Mutating a minibinder against an archaeal bis(5'-nucleosyl)-tetraphosphatase

The target is the asymmetrical bis(5'-nucleosyl)-tetraphosphatase of a Thermoplasmata archaeon, and the binder is a helical protein of 92 residues. All structures and binding outcomes here are computational predictions, not experimental measurements.

Target sequence: MKPGTLPFRADAPIVPELSAGAVVVYEPSGEFLLIHLADEDRWCLPKGHVDPGESLAQAARREIVEETGIDSVDLREEIGEIAYRFYRPREGSNVLKTAIYFLAYTPTRSVRLEPIFDRHAWLAPEEALSTVTYETDRTVVARARDRVRSPRSPGRPSGPARP

Starting binder: QNPKQLKFQIKIIVVILKRVNNFEYEDLKELIKYVEKKLSGFSKEAMKKFREQLEKAIESAKDKGNPKNAEKAEAAKLLLELLMSMLKELKK

Here is the predicted structure of the unmutated complex.
């Protein structure tokens, strides 16, 4: 369960929710983008709900533009997903939420944040890992770090060295 | 309710199910309840068949080395098959 959420209630209906987001990488330096949600004092990744008619990739790209102003991204593969459950009192619903994250590269560091975010940071992967607030988001950042450190095997590096 | 909204709801659930390894089995059970509540009226025969298949799969899983994981995998497979059949019907 994520911090600051309420547990499921037996008498409330379930509502599945789907979000998409990204680990955005500044291609020249390999730094990761984190954005800060002021009201929650939370360092996080760009992410938002998938709208009707959108693919996961379309939603992730749209949320990057909306939340950070970065419209020049090379959206790559999915690198991680998180799932969690919480009760939403305003709607009286138990939410079963899934968020799918892509790896995305950009040639720009220029950020124009949606007003709900008060600041951003471009961080080396290890710094991003220690900075992101939620444990579940940390898992996604770790997978992105591992992917960019080993962008490809020239056929065998981890396999032959291991077994 | 309307076919477009129903199709979107089914597609969301299908995406979620393809990530079943990220779910606890309890979360999958709650998702099954959602499908039963929201979608059973669409195809009562398909839902009845799904429940029969699920009961058989649960019983078969009791003899596996990790019954909860076997049950989760089979339940997710059956639910996905049900939802894909509903999407096929909605294309007609």
């Amino acid at each position: 369960m994520k911090p600051g959420t309420l547990p499921f209630r037996a008498d409330a209906p379930i509502v599945p929710e789907l979000s998409a987001g990204a680990v955005v990488v500044y291609e020249p330096s390999g730094e990761f983008l984190l954005i800060h949600l002021a009201d929650e004092d939370r360092w996080c990744l760009p992410k938002g709900h998938v709208d009707p008619g959108e693919s996961l990739a379309q939603a992730a790209r749209r949320e990057i533009v909306e939340e950070t102003g970065i419209d020049s991204v090379d959206l790559r593969e999915e690198i991680g997903e998180i799932a969690y459950r919480f009760y939403r009192p305003r709607e009286g619903s138990n939410v079963l939420k899934t968020a799918i994250y892509f790896l995305a590269y950009t040639p720009t560091r220029s950020v124009r944040l949606e007003p709900i975010f008060d600041r951003h940071a471009w961080l080396a992967p290890e710094e991003a890992l220690s900075t992101v607030t939620y444990e579940t988001d940390r898992t996604v950042v770790a997978r992105a770090r591992d992917r960019v450190r080993s962008p490809r095997s020239p056929g065998r590096p981890s396999g032959p060295a291991r077994p | 309710q309307n076919p477009k909204q129903l199709k979107f709801q089914i597609k969301i659930i299908v995406v979620i199910l393809k990530r079943v390894n990220n779910f606890e089995y309890e979360d999958l059970k709650e998702l099954i309840k959602y499908v039963e509540k929201k979608l059973s009226g669409f195809s009562k025969e398909a839902m009845k068949k799904f429940r029969e298949q699920l009961e058989k799969a649960i019983e078969s899983a009791k003899d596996k080395g990790n019954p909860k994981n076997a049950e989760k995998a089979e339940a997710a497979k059956l639910l996905l098959e049900l939802l894909m059949s509903m999407l096929k019907e909605l294309k007609k």

The site lies mostly on the target's strands, where nonpolar I14, P16, L18, L96 and I100 are flanked by charged E78, E81 and R85, and extends to a loop bearing D51 and P52. The binder meets it with its first two helices. Each variant is compared with the reference, meaning the best design so far, which is initially the starting binder.

1. F8H ranks higher than the starting binder. In the binder's first helix, F8 packs against target D51 and P52. Histidine keeps that packing, extends it to target V50 and hydrogen-bonds to the V50 backbone, while binder K4 reaches target P52. A ring with polar nitrogens probably suits this loop because it can also engage exposed backbone. This variant becomes the reference.

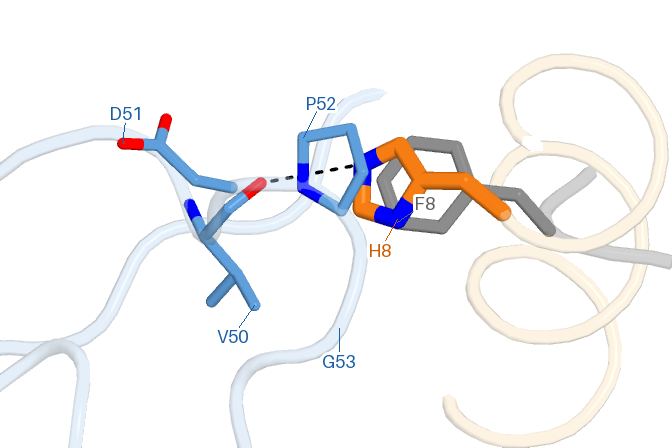
F8H beside target V50, D51, P52 and G53, with the old side chain in gray, the new one in orange and target residues in blue. Here and below, any dashes link polar atoms that lie close in one sampled model; the text counts only contacts that most of the models share.

2. With I12L, I16N and Y34I, predicted affinity decreases sharply, and no reliable pose emerges. In the reference, binder I12 rests on target L18, I16 on P16, and Y34 on I14, V15 and P16. Reshaping one side chain, making another polar and shrinking the third may undo this nonpolar fit, though their effects cannot be separated.

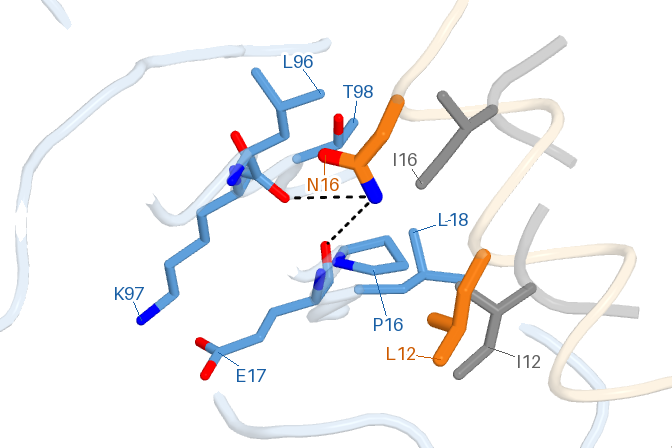
I12L and I16N near target P16, E17, L18 and L96.

3. D27S underperforms in silico. D27, in the binder's second helix, forms a salt bridge with target R85 and lies against target L96. Serine, short and neutral, holds neither. The binder shifts, and its I16 and L31 leave target P16, suggesting that the charge pair helps position the wider interface.

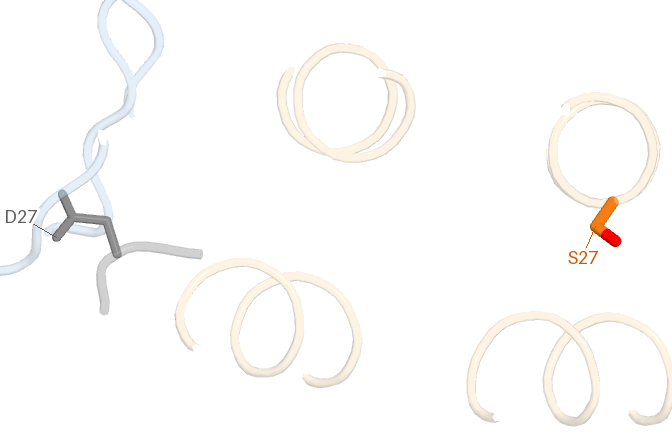
D27S, with the earlier binder overlaid on the variant's pose and no target residue near enough to draw.

4. The combination D27E, L28A, Y34V and S85A is strongly disfavored by the calculation. The binder moves, E27 makes no bridge to target R85, and V34 lacks the tyrosine's packing on target I14, V15 and P16. Binder positions 28 and 85 have no lasting target contact before or after, although trimming L28 could weaken the binder's own packing. No single mutation can be blamed.

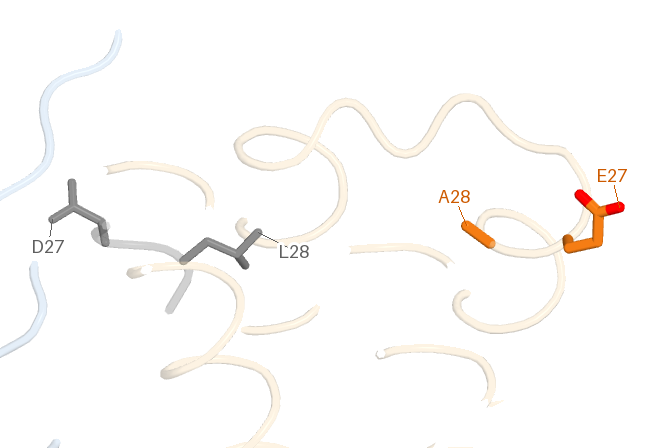
D27E and L28A, with the earlier binder overlaid on the variant's pose and no target residue in drawing range.

5. N22H, F23M and E30V leave the ranking about the same. In the binder's loop, H22 keeps the asparagine's hydrogen bond to target E81, and M23 drops a marginal contact with target L96. Binder V30 still covers target I14 and adds L96, but binder H8 loses target V50 and I16 loses P16. Gains and losses seem to cancel, and the reference stays.

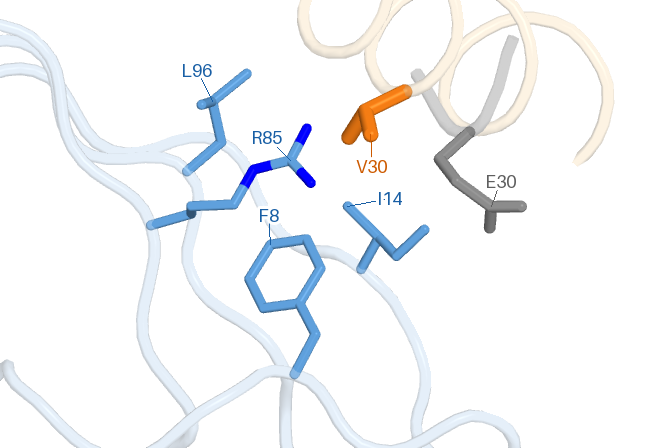
E30V among target F8, I14, R85 and L96.

6. For I16V, N22S and K68D, predicted affinity is essentially unchanged. The smaller V16 leaves target P16 and only grazes L96 and T98. Binder S22 preserves the hydrogen bond to target E81 and packs on T98, while position 68 stays off the interface. New packing by binder I12 on target E17 and L31 on I14 may compensate. The variant is not kept.

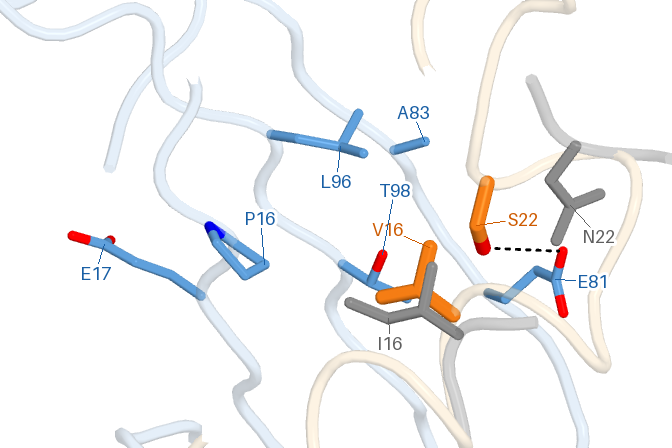
N22S and I16V near target P16, E81, L96 and T98.

7. A variant bearing H8L, I16V and N22D ranks far lower, with no dependable placement on the target. Leucine cannot make the histidine's hydrogen bond to the target V50 backbone, and aspartate puts a negative charge where binder N22 bonds to acidic target E81. Either could hurt, as could shortening binder I16 over target P16.

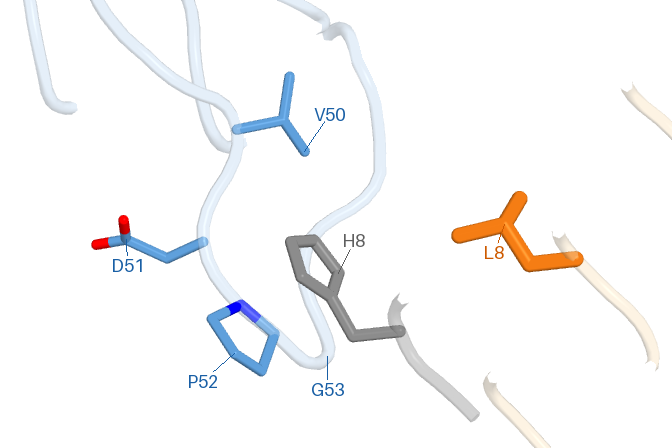
H8L by target V50, D51, P52 and G53, with the variant overlaid on the earlier design's pose.

8. Together, I12V, E24D, E30R and L31V underperform badly in silico, leaving the pose uncertain. The valines shorten side chains that pack on target L18 and P16. E30R reverses a charge over target I14, near R85, and E24D shortens a residue that only brushes R85. Thinner nonpolar packing is one plausible cause.

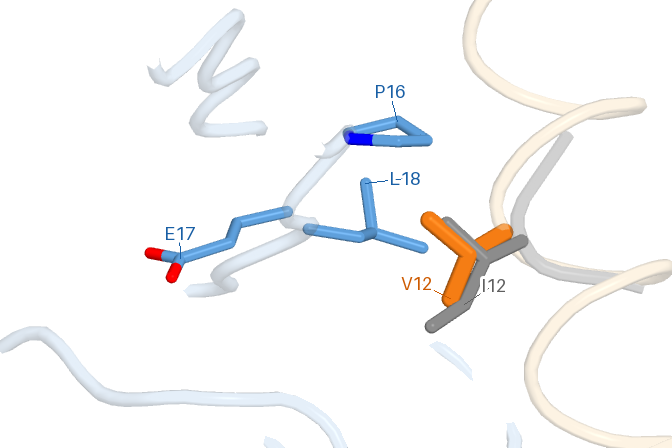
I12V beside target P16, E17 and L18.

9. Predicted affinity decreases with F23I, D27P and Y34L. None of the new residues holds on to the target, so the bridge to target R85 and the tyrosine's packing around target P16 both disappear as the binder shifts. Proline has no charge to offer and may also disturb the second helix.

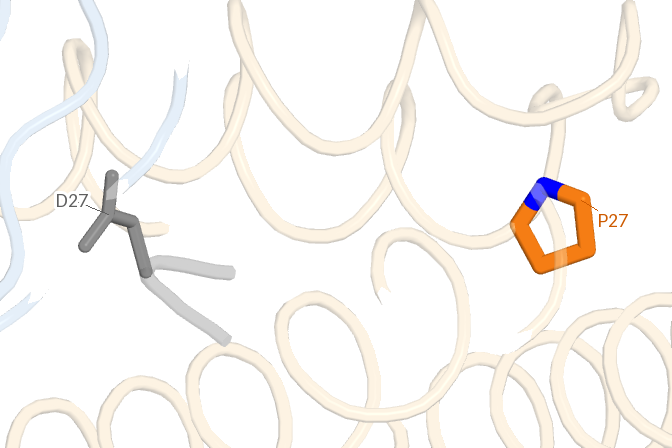
D27P, with the earlier binder overlaid on the variant's pose and no target residue close enough to show.

10. The set N21P, F23V, D27E and K68D is favored by the calculation. Binder E27 keeps the salt bridge to target R85 and now packs on the target's F8 and I14, plausibly thanks to its extra methylene. Binder P21 and V23 skim target R85, D68 stays clear, and N22 loses its hydrogen bond to target E81. D27E also appears in the much poorer variant 4, so context matters and the credit is shared. All four mutations enter the reference.

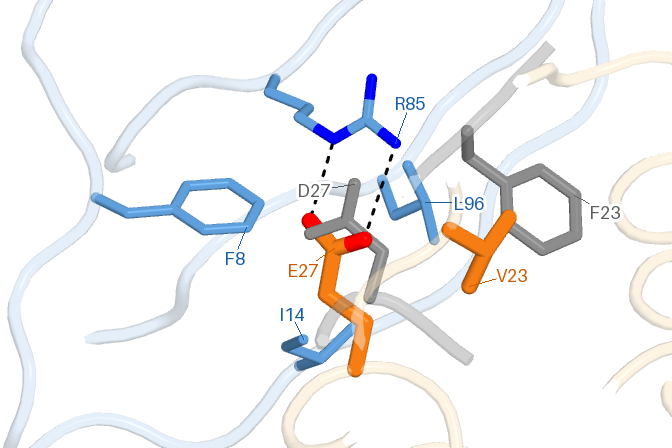
D27E and F23V with target F8, I14, R85 and L96.

11. R19K, E27D and L31E rank lower as a group. Binder K19 retains the arginine's salt bridge to target E78, though not the one to E81. Binder D27 and E31 lose their target contacts as the pose changes. Putting a carboxylate where leucine covers nonpolar target P16 is a likely cost, and the shorter acid at 27 may add to it.

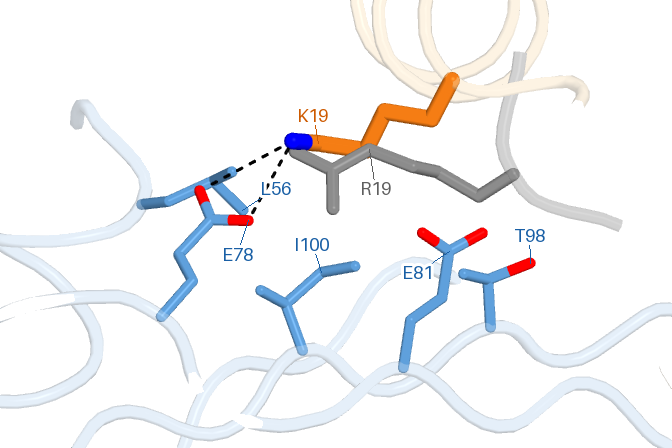
R19K among target L56, E78, E81, T98 and I100.

12. With V20G, N22S and A61V, predicted affinity increases. Binder G20 gives up the valine's packing on target A83, which binder P21 takes over, and S22 forms a backbone hydrogen bond with target R85. Binder V61 makes no steady target contact. Glycine may let the loop settle more closely, but no variant isolates it. All three mutations are carried forward.

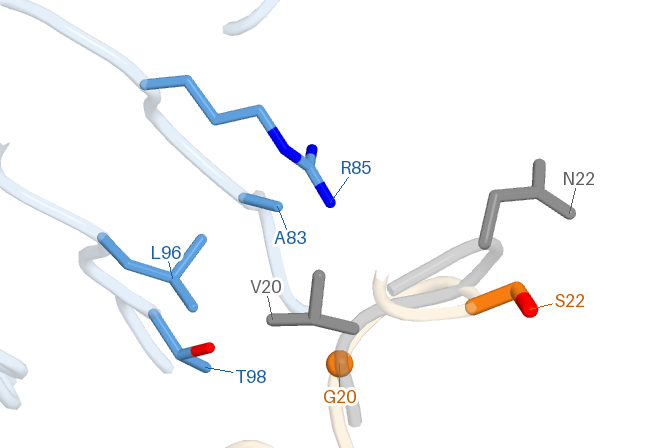
V20G and N22S near target A83, R85, L96 and T98.

13. The calculation strongly disfavors K4L, R19Y, E27D and E30Y, and finds no convincing pose. These mutations alter the binder's contact with target P52, remove the charge paired with E78, shorten the acid paired with R85 and set a bulky ring over I14. With so much changed, the cause is unresolved.

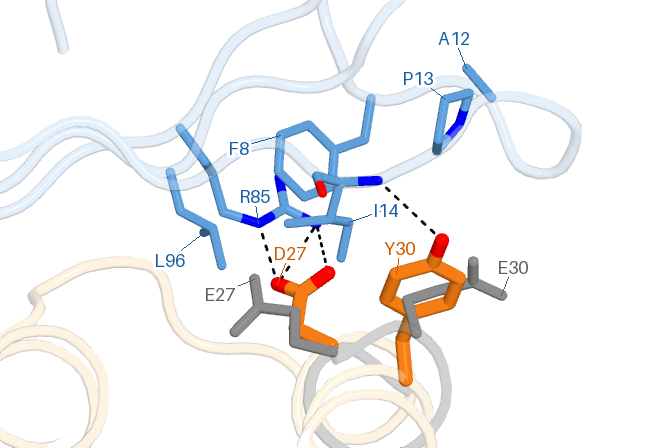
E27D and E30Y near target F8, I14, R85 and L96.

14. R19L ranks about level with the reference. The arginine's salt bridge to target E78 is gone, and leucine makes only glancing contact with target L56, E81 and I100. The bridge therefore appears to add little, perhaps because water competes for both charges. The reference retains arginine.

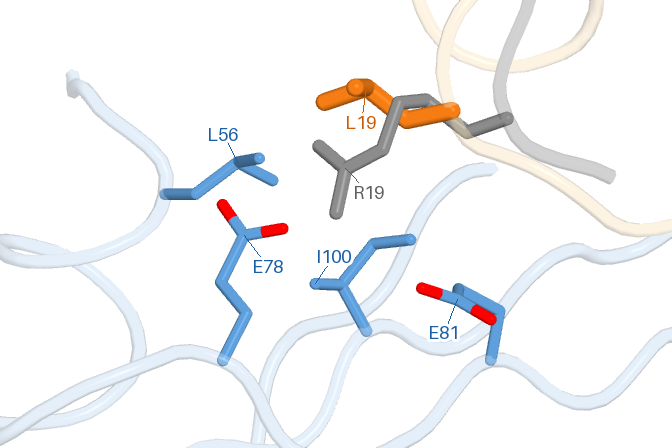
R19L among target L56, E78, E81 and I100.

15. L31M causes a large decrease in predicted affinity. Binder L31 spans target I14 and P16, whereas methionine touches only I14. A new hydrogen bond from binder K11 to the target E54 backbone does not make up for it. Both side chains are nonpolar, so the branched shape of leucine seems to matter.

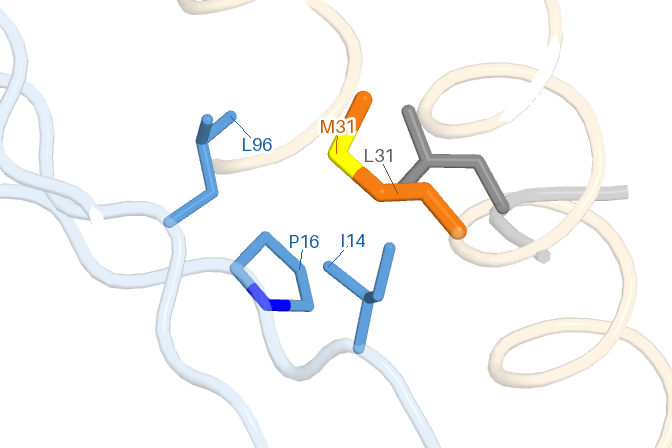
L31M beside target I14, P16 and L96.

16. I12Y, E24A, E27D and E30D rank far below the reference and yield no trustworthy pose. Tyrosine may be too large for the spot that binder I12 fills against target P16, E17 and L18. The aspartates also shorten the binder's reach toward target R85 and I14, and A24 removes an acid near R85, so bulk is only one candidate.

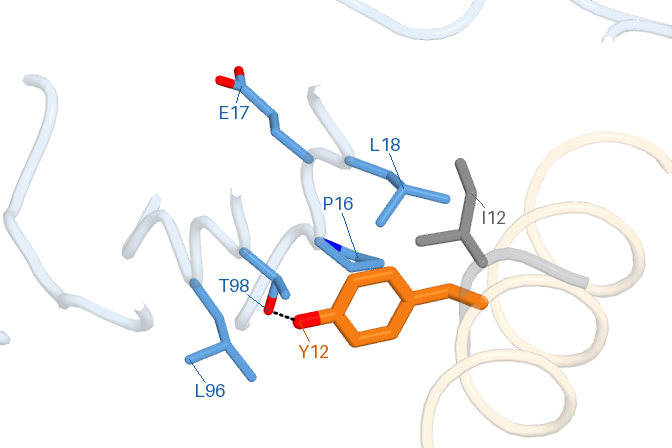
I12Y near target P16, E17, L18, L96 and T98.

17. Combining I12R, G20E, E30V and L31F greatly underperforms in silico. In a shifted pose, binder R12 hydrogen-bonds to the target V50 backbone but abandons E17 and L18. Binder E20 pairs with target R85 yet sits near like-charged E81. Binder V30 adds target F8, while F31 trades P16 for L96, and Y34 also leaves P16. The new polar contacts apparently cannot offset the lost packing and possible repulsion.

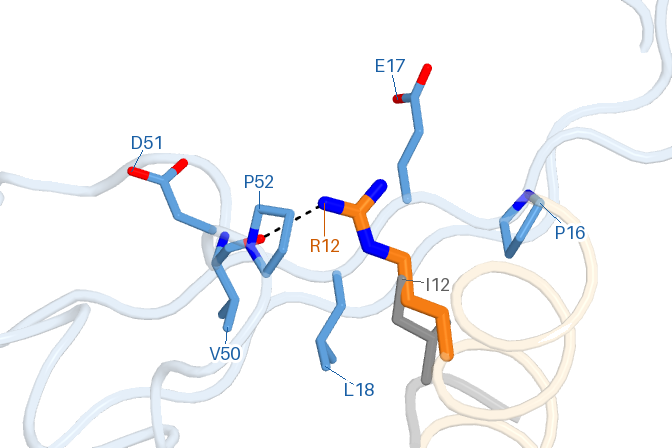
I12R with target P16, E17, L18, V50, D51 and P52.

18. I16V alone is heavily disfavored by the calculation. Valine still touches target P16 and adds L96, but binder I13 loses target P16 and E27 loses packing on R85. These changes hardly explain so large a drop. The same mutation is tolerated in variant 6, alongside others and on an earlier reference, so its cost seems to depend on its surroundings.

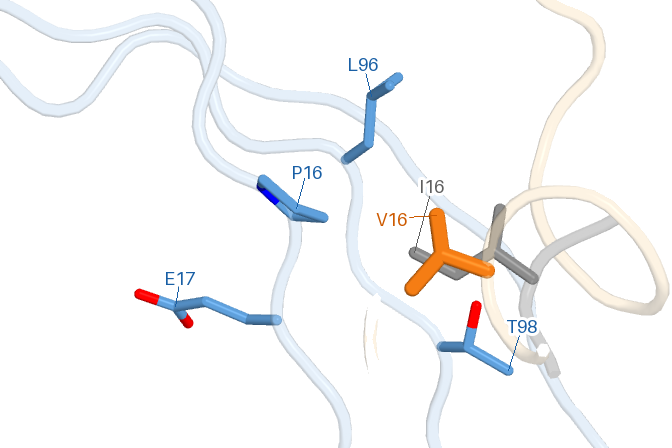
I16V near target P16, E17, L96 and T98.

The best design is variant 12, which carries F8H, V20G, N21P, N22S, F23V, D27E, A61V and K68D. It ranks far higher than the starting binder, and its interface is predicted with confidence.

Final binder: QNPKQLKHQIKIIVVILKRGPSVEYEELKELIKYVEKKLSGFSKEAMKKFREQLEKAIESVKDKGNPDNAEKAEAAKLLLELLMSMLKELKK

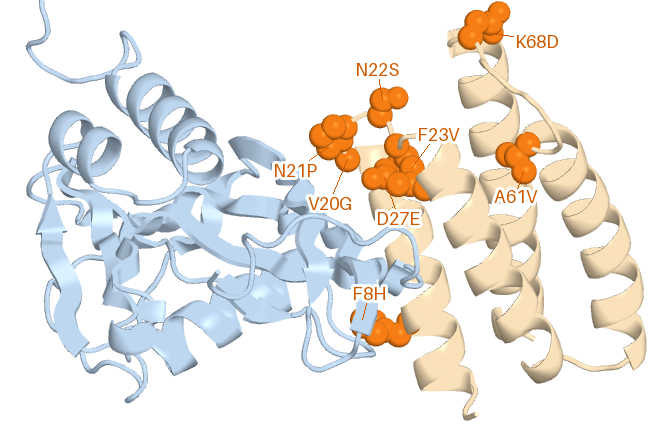
The final complex, with the target in pale blue, the binder in pale orange and side chains that differ from the start as orange spheres.

Against this target, the predictions favor close nonpolar packing on I14, P16 and L18, supplied by binder I12, I13, V15, I16, L31 and Y34, with E30 also covering I14. Shape appears critical, since even L31M or I16V alone is costly in the final design. Every variant altering binder I12 or Y34 also ranks lower, though always with other mutations present.

Around this patch, the predictions favor histidine at binder position 8 for the target V50 backbone, and an acid at 27 for target R85, with glutamate in the best design. They also favor a binder loop of G20, P21 and S22 lying along target A83 and R85. Binder position 19 is more forgiving and does not appear to need its salt bridge. The predictions weigh against removing the acid at 27, against shrinking, enlarging or adding polarity to the side chains on the nonpolar patch, and probably against placing an acid beside target E81.